The starting design is a 64-residue minibinder that lies against its target, a DUF695 domain-containing protein from Gammaproteobacteria, using two helices and an extended tail. All structures and binding outcomes here are computed predictions, with no experimental support.

Target sequence: MADNRGWTLAEHRADDGLSLMRLKRFERGFDFRAYPERLNLIWAYQDDRSIGTASPAELEAMQRFEDRVCERIESAGHSLLAIVFTEPDHREYVFHTRDVEAFVGVLNAMPQEATPYPIEIDRESDPNGEFYRSFAEAIGLR

Starting binder: LPKDVSGMTDEELPEPYRRASHIQQHLVRRAADYLGPGASLLEVVEQAWRDFELFKETVRLRPQ

Computed backbone of the complex, before any changes:
Amino acid sequence: MADNRGWTLAEHRADDGLSLMRLKRFERGFDFRAYPERLNLIWAYQDDRSIGTASPAELEAMQRFEDRVCERIESAGHSLLAIVFTEPDHREYVFHTRDVEAFVGVLNAMPQEATPYPIEIDRESDPNGEFYRSFAEAIGLR
Amino acid sequence: LPKDVSGMTDEELPEPYRRASHIQQHLVRRAADYLGPGASLLEVVEQAWRDFELFKETVRLRPQ
Repeated sequence: MADNRGWTLAEHRADDGLSLMRLKRFERGFDFRAYPERLNLIWAYQDDRSIGTASPAELEAMQRFEDRVCERIESAGHSLLAIVFTEPDHREYVFHTRDVEAFVGVLNAMPQEATPYPIEIDRESDPNGEFYRSFAEAIGLR
Repeated sequence: LPKDVSGMTDEELPEPYRRASHIQQHLVRRAADYLGPGASLLEVVEQAWRDFELFKETVRLRPQ
């Protein structure tokens, strides 16, 4: 996922620093009810946390993680990635899924890295995609 | 701060939070994270309100 085709880039500030946002552009007629469960997956930076960004090595590790997950869920069809936040201390991936267990299965089947991925996952029912729509509306995307 | 503040459903939130937008709820979790476990609920909420004002003032598309 090296290019931004199909994604909208935005930013905002908070007191802890700059926040970058990448929002998936959905085609007209896209229906979040096909993917009613929202999974907010948080990757906490492990290296050099004092500088407000991930190290180059960790950025590469996050890119590999994202590419592997997205390839598998695109192939399987049960889940999609809707938003990526890049925050000073962490990156947050916002997925939607029709099958949480299948999504977790993708994570569990991924190739082992030298250390476990430093991720935590929150699950919420969001059948209308209201989380995504709130951010999309704020930046003028429909 | 309780571990569930940022993950609470609308029904579980104290009255001031129940009408918060998803953006405001996201910012509450962020504020709780960077203020740390010693922060009170009030401190987290006040920080999130400040960050929401900053969001409204600064949110913008990035140049393509």

On binder helix 2, H22, I23 and H26 cover a patch around target F131 and F135, while R30 forms salt bridges with target D16 and E87. Helix 3 follows target H12 to D15, and its F55 also reaches target F135 and A138. In the tail, binder R60 and R62 make backbone hydrogen bonds with target E11 and L9. Each step makes substitutions in the reference, the best binder so far, and is compared with it.

## Step 1: D33R+L61R

D33R+L61R is predicted to improve binding and becomes the reference. On helix 2, R33 reaches target H90, where aspartate had no lasting contact. In the tail, R61 keeps leucine's contact with target I139 and adds T8, although binder R30 loses its hydrogen bond to target S19. Arginine's reach may help at either position.

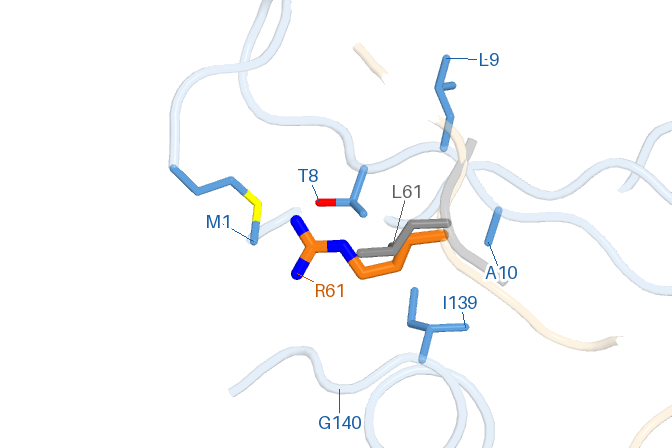
L61R near target T8 and I139, with the old side chain gray, the new one orange and target residues blue. These views use one predicted model apiece and draw its polar contacts as dashes; the description keeps to bonds found in a majority of the models.

## Step 2: L54Q+Q64R

L54Q+Q64R is predicted to impair binding severely, leaving no reliable placement. L54 on helix 3 lay against target R13, A14 and D15, and terminal Q64 touched target D3. Polar glutamine may replace leucine's packing poorly, but either substitution could be responsible.

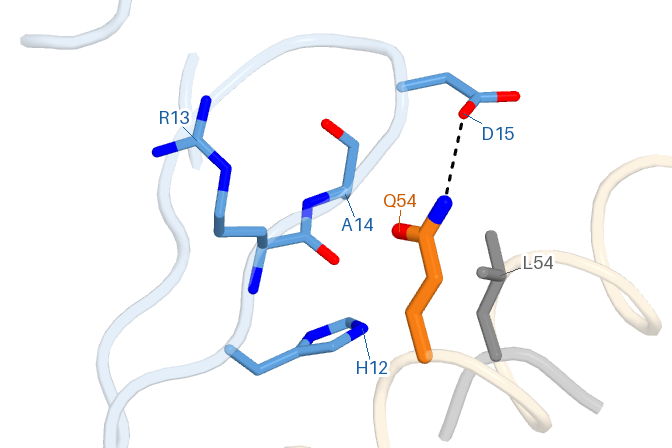
L54Q beside target R13, A14 and D15.

## Step 3: V59Y+R61M

With V59Y+R61M, the modelled interface deteriorates sharply, and no new contacts can be trusted. Binder V59 rested on target H12, and R61 on target T8 and I139. Tyrosine may crowd the tail, though its effect cannot be separated from methionine's.

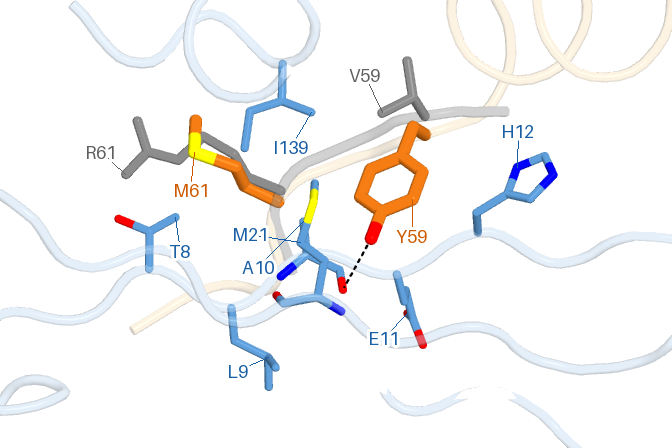
V59Y+R61M with target T8, H12 and I139.

## Step 4: R61E+R62I

R61E+R62I is predicted to be very harmful, and the binder's position becomes uncertain. The pair reverses the charge beside target T8 and I139 and removes the arginine that paired with target E11. A less positive tail may suit this acidic target poorly.

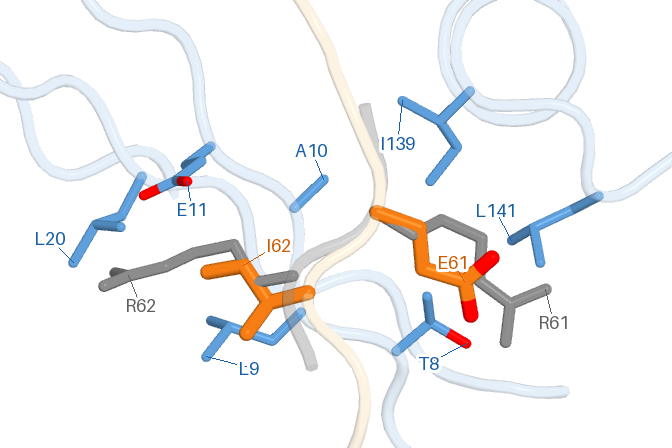
R61E+R62I near target T8, E11, L20 and I139.

## Step 5: H26I+R60K

The H26I+R60K variant is predicted to bind far more weakly, without a convincing bound arrangement. Binder H26 sat among target F85, F131 and F135, where a flat ring may fit better than branched isoleucine. Lysine keeps the charge that R60 offered target E11, but may still contribute to the loss.

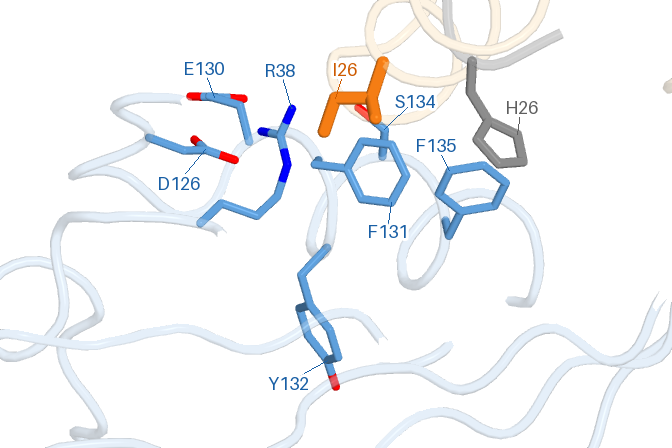
H26I overlaid on the earlier design's pose, near target F131 and F135.

## Step 6: H26N+R61V

H26N+R61V is predicted to impair binding greatly, and no dependable complex emerges. Asparagine lacks the ring that binder H26 set against the target's phenylalanines, while valine shortens the side chain touching target T8 and I139. The histidine may matter, although neither of its replacements is tested alone.

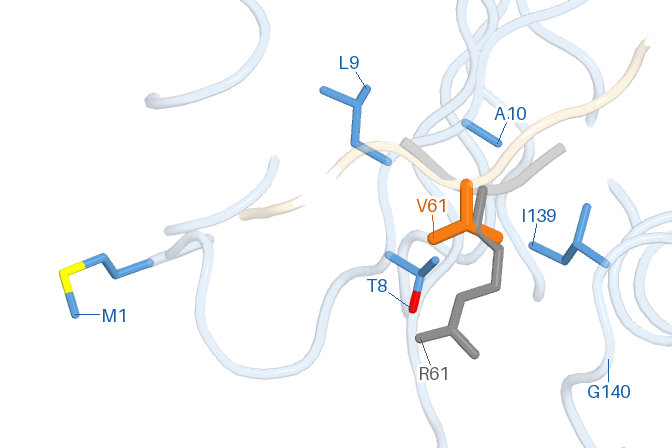
R61V beside target T8 and I139.

## Step 7: R30N+D51E

The modelled interface deteriorates greatly with R30N+D51E, leaving the placement unresolved. Neutral asparagine cannot reproduce binder R30's salt bridges to target D16 and E87. On helix 3, glutamate lengthens a side chain that hydrogen-bonded to the backbone of target D15. Either change could unsettle the hold on these acidic loops.

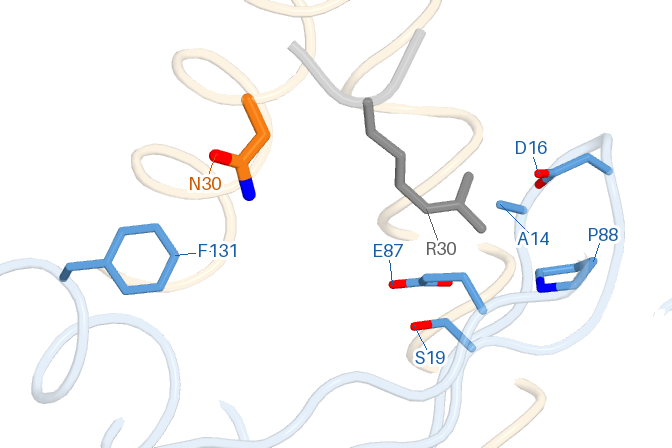
R30N overlaid on the earlier design's pose, near target D16 and E87.

## Step 8: I23M+D51P

I23M+D51P is predicted to be strongly harmful, with no credible fit. Binder I23 touched target S134 and F135, and D51 met target A14 and D15. Proline cannot make aspartate's side-chain hydrogen bond and may distort helix 3, making it the likelier cause.

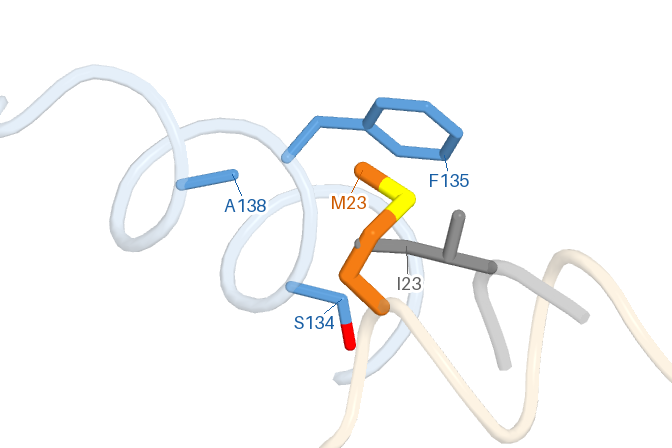
I23M overlaid on the earlier design's pose, beside target S134, F135 and A138.

## Step 9: L54R+R61E

The L54R+R61E variant is predicted to bind much more weakly and cannot be placed reliably. It adds charge where leucine lay along target R13 to D15, and again puts an acid at the position facing target T8 and I139. Both sites may depend on nonpolar packing.

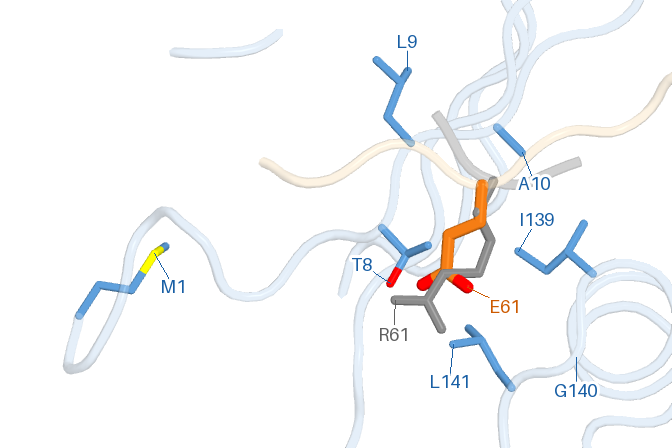
R61E near target T8 and I139.

## Step 10: I23M+R62I

I23M+R62I is predicted to be harmless but no better, so the reference stays. M23 retains the contacts with target S134 and F135. I62 gives up target L20 and the salt bridge to E11, but keeps its backbone bond to target L9 and its packing along that strand. Binder F55 also gains target M21. The salt bridge therefore appears dispensable.

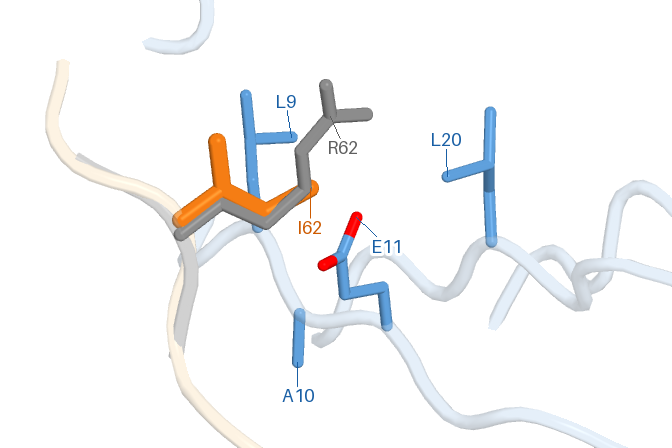
R62I with target L9, A10, E11 and L20.

## Step 11: P16A+R62I

P16A+R62I is predicted to be helpful, and both substitutions are carried forward. I62 again preserves the backbone bond and packing along target L9 to E11. Binder position 16, in helix 1, has no lasting target contact before or after. The contacts do not explain the gain, though alanine may steady the helix.

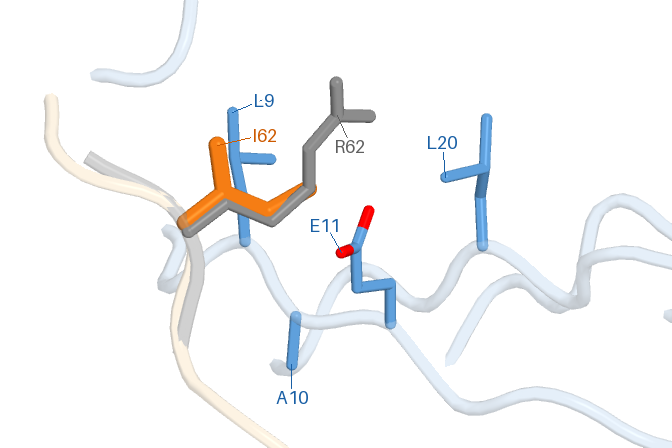
R62I alongside target L9 to E11 and L20.

## Step 12: R30W+R60N

R30W+R60N is predicted to impair binding severely, with no trustworthy placement. Both substitutions remove salt bridges, from binder R30 to target D16 and E87 and from binder R60 to target E11. As in step 7, lost charge pairing is a plausible cause.

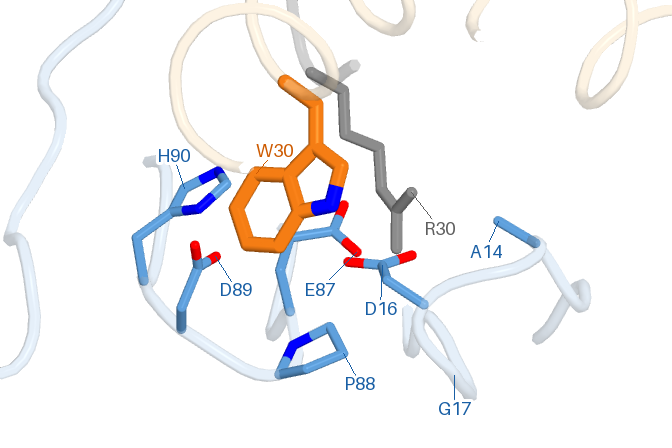
R30W overlaid on the earlier design's pose, near target D16 and E87.

## Step 13: I23M+L27V

With I23M+L27V, the modelled interface deteriorates. M23 still meets target S134 and F135, but V27 loses leucine's glancing contact with target H12. Packing against target D15 shifts from binder Q47 to R50, and binder H22 gains target D126. Since I23M was tolerated in step 10, suspicion falls on valine, which is shorter and less suited to helices.

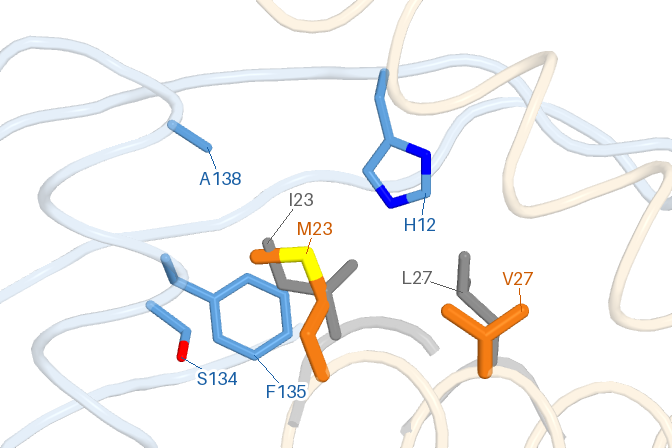
I23M+L27V with target H12, S134 and F135.

## Step 14: H22V+Q64S

H22V+Q64S leaves predicted binding about the same and is not kept. V22 maintains contact with target E130 and F131 and adds S134. S64 loses glutamine's hydrogen bond to the backbone of target W7 and its contact with target L9. These effects may cancel, or both may be small.

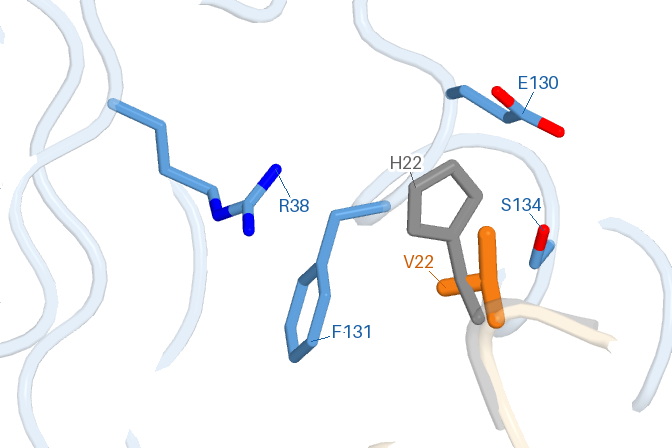
H22V beside target E130, F131 and S134.

## Step 15: I23L+F55A

I23L+F55A is predicted to be very harmful. L23 preserves isoleucine's contacts, whereas A55 keeps target H12 but no longer reaches F135 or A138. Binder Q47 and L54 also stop packing against target D15, and new contacts with target R13 and S19 do not compensate. Removing the phenyl ring probably leaves a hydrophobic gap.

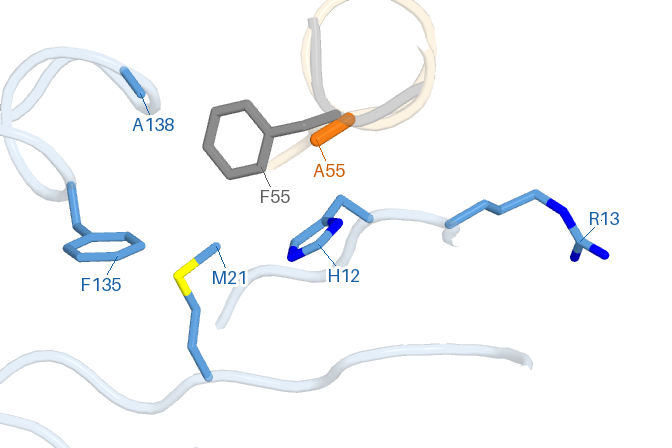
F55A among target H12, F135 and A138.

## Step 16: H22P+W49L

The H22P+W49L variant is predicted to bind more tightly and becomes the reference. P22 adds target S134 to the contacts with E130 and F131, and proline may suit this early position in helix 2. Binder position 49 makes no persistent target contact either way. Valine made the same contacts in step 14, so contacts alone cannot explain the gain, and either substitution may supply it.

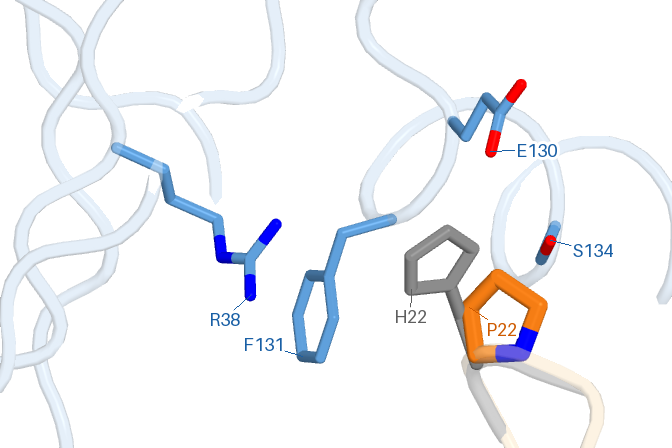
H22P beside target E130, F131 and S134.

## Step 17: R33Y+D51M

R33Y+D51M is predicted to impair binding. In the reference, R33 touches target I42 and H90 and pairs with E120, whereas Y33 touches target D89 and H90. M51 loses aspartate's contacts with target A14 and D15, and binder Q47, R50 and L54 also lose interactions with D15. These losses apparently outweigh any relief of repulsion between the aspartates.

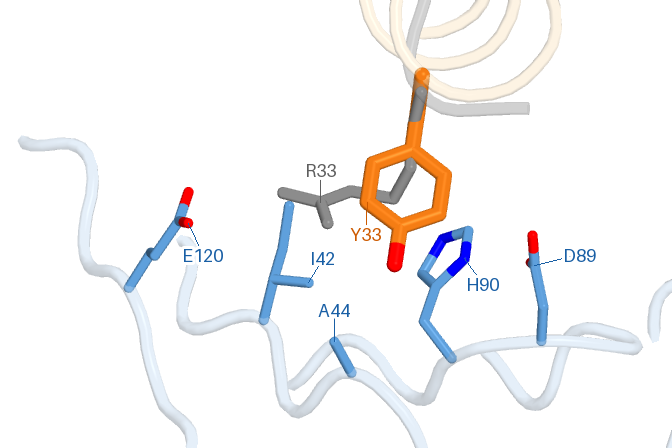
R33Y with target I42, D89, H90 and E120.

## Step 18: A48G+T58S

A48G+T58S is predicted to be harmless, and the reference stays. Serine retains threonine's hydroxyl, its packing against target R13 and its hydrogen bond to that residue's backbone, suggesting that the methyl group adds little. Binder position 48 has no stable target contact in either design.

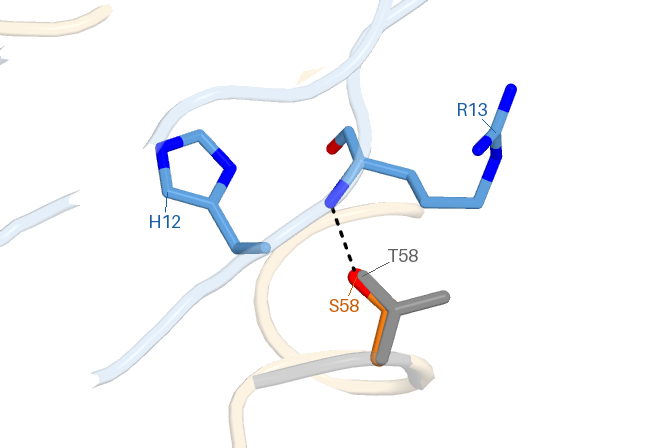
T58S beside target H12 and R13.

## Step 19: L54I+F55V

The modelled interface deteriorates sharply with L54I+F55V, and the binder has no well-defined position. L54 lay against target A14 and D15, and F55 against target H12, F135 and A138. Adjacent beta-branched residues may weaken helix 3, and valine probably cannot fill the ring's space.

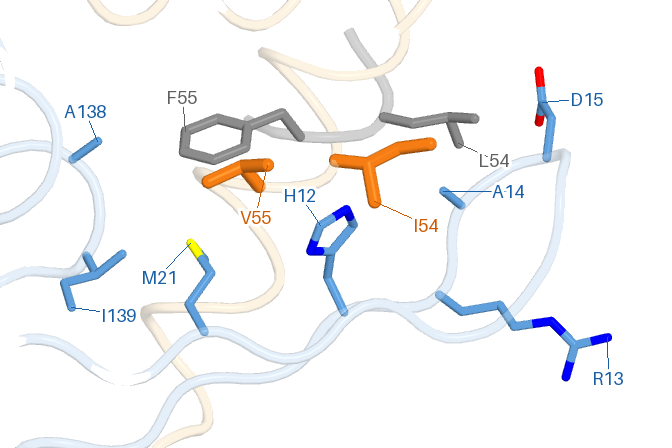
L54I+F55V near target H12, A14, D15 and A138.

## What the target favors

The best design is the step 16 reference, carrying P16A+H22P+D33R+W49L+L61R+R62I. Its interface is confidently modelled and predicted to be far better than the starting one.

Final binder: LPKDVSGMTDEELPEAYRRASPIQQHLVRRAARYLGPGASLLEVVEQALRDFELFKETVRRIPQ

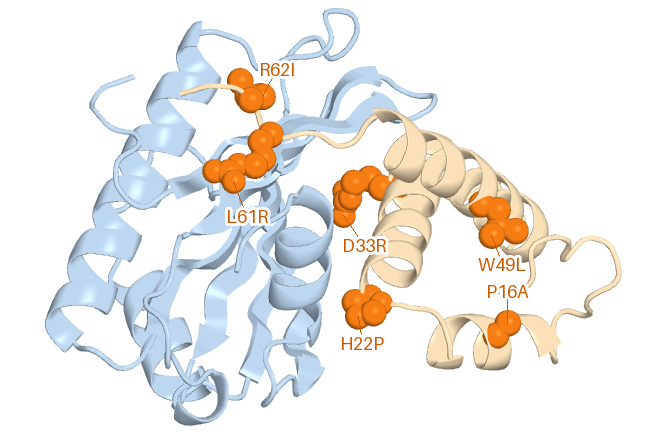
The final complex, with the target pale blue, the binder pale orange and side chains that differ from the start as orange spheres.

Because substitutions come in pairs, preferences at single positions remain inferences. Around target F131 and F135, the predictions favor close packing, with rings at binder H26 and F55, a hydrophobic side chain at 23 and room for proline or valine at 22. They also favor arginine at binder 30, facing target D16 and E87, and at binder 33, facing target H90 and E120.

Along target R13 to D15, the predictions favor keeping binder D51 and L54, with a small hydroxyl side chain at 58. The favored tail pairs its backbone with target L9 and E11 and carries V59, R60 and R61, while position 62 needs no charge. The changes to avoid, on these predictions, are shrinking binder F55, replacing H26 or R30, making position 54 polar or 61 acidic, and placing proline within helix 3.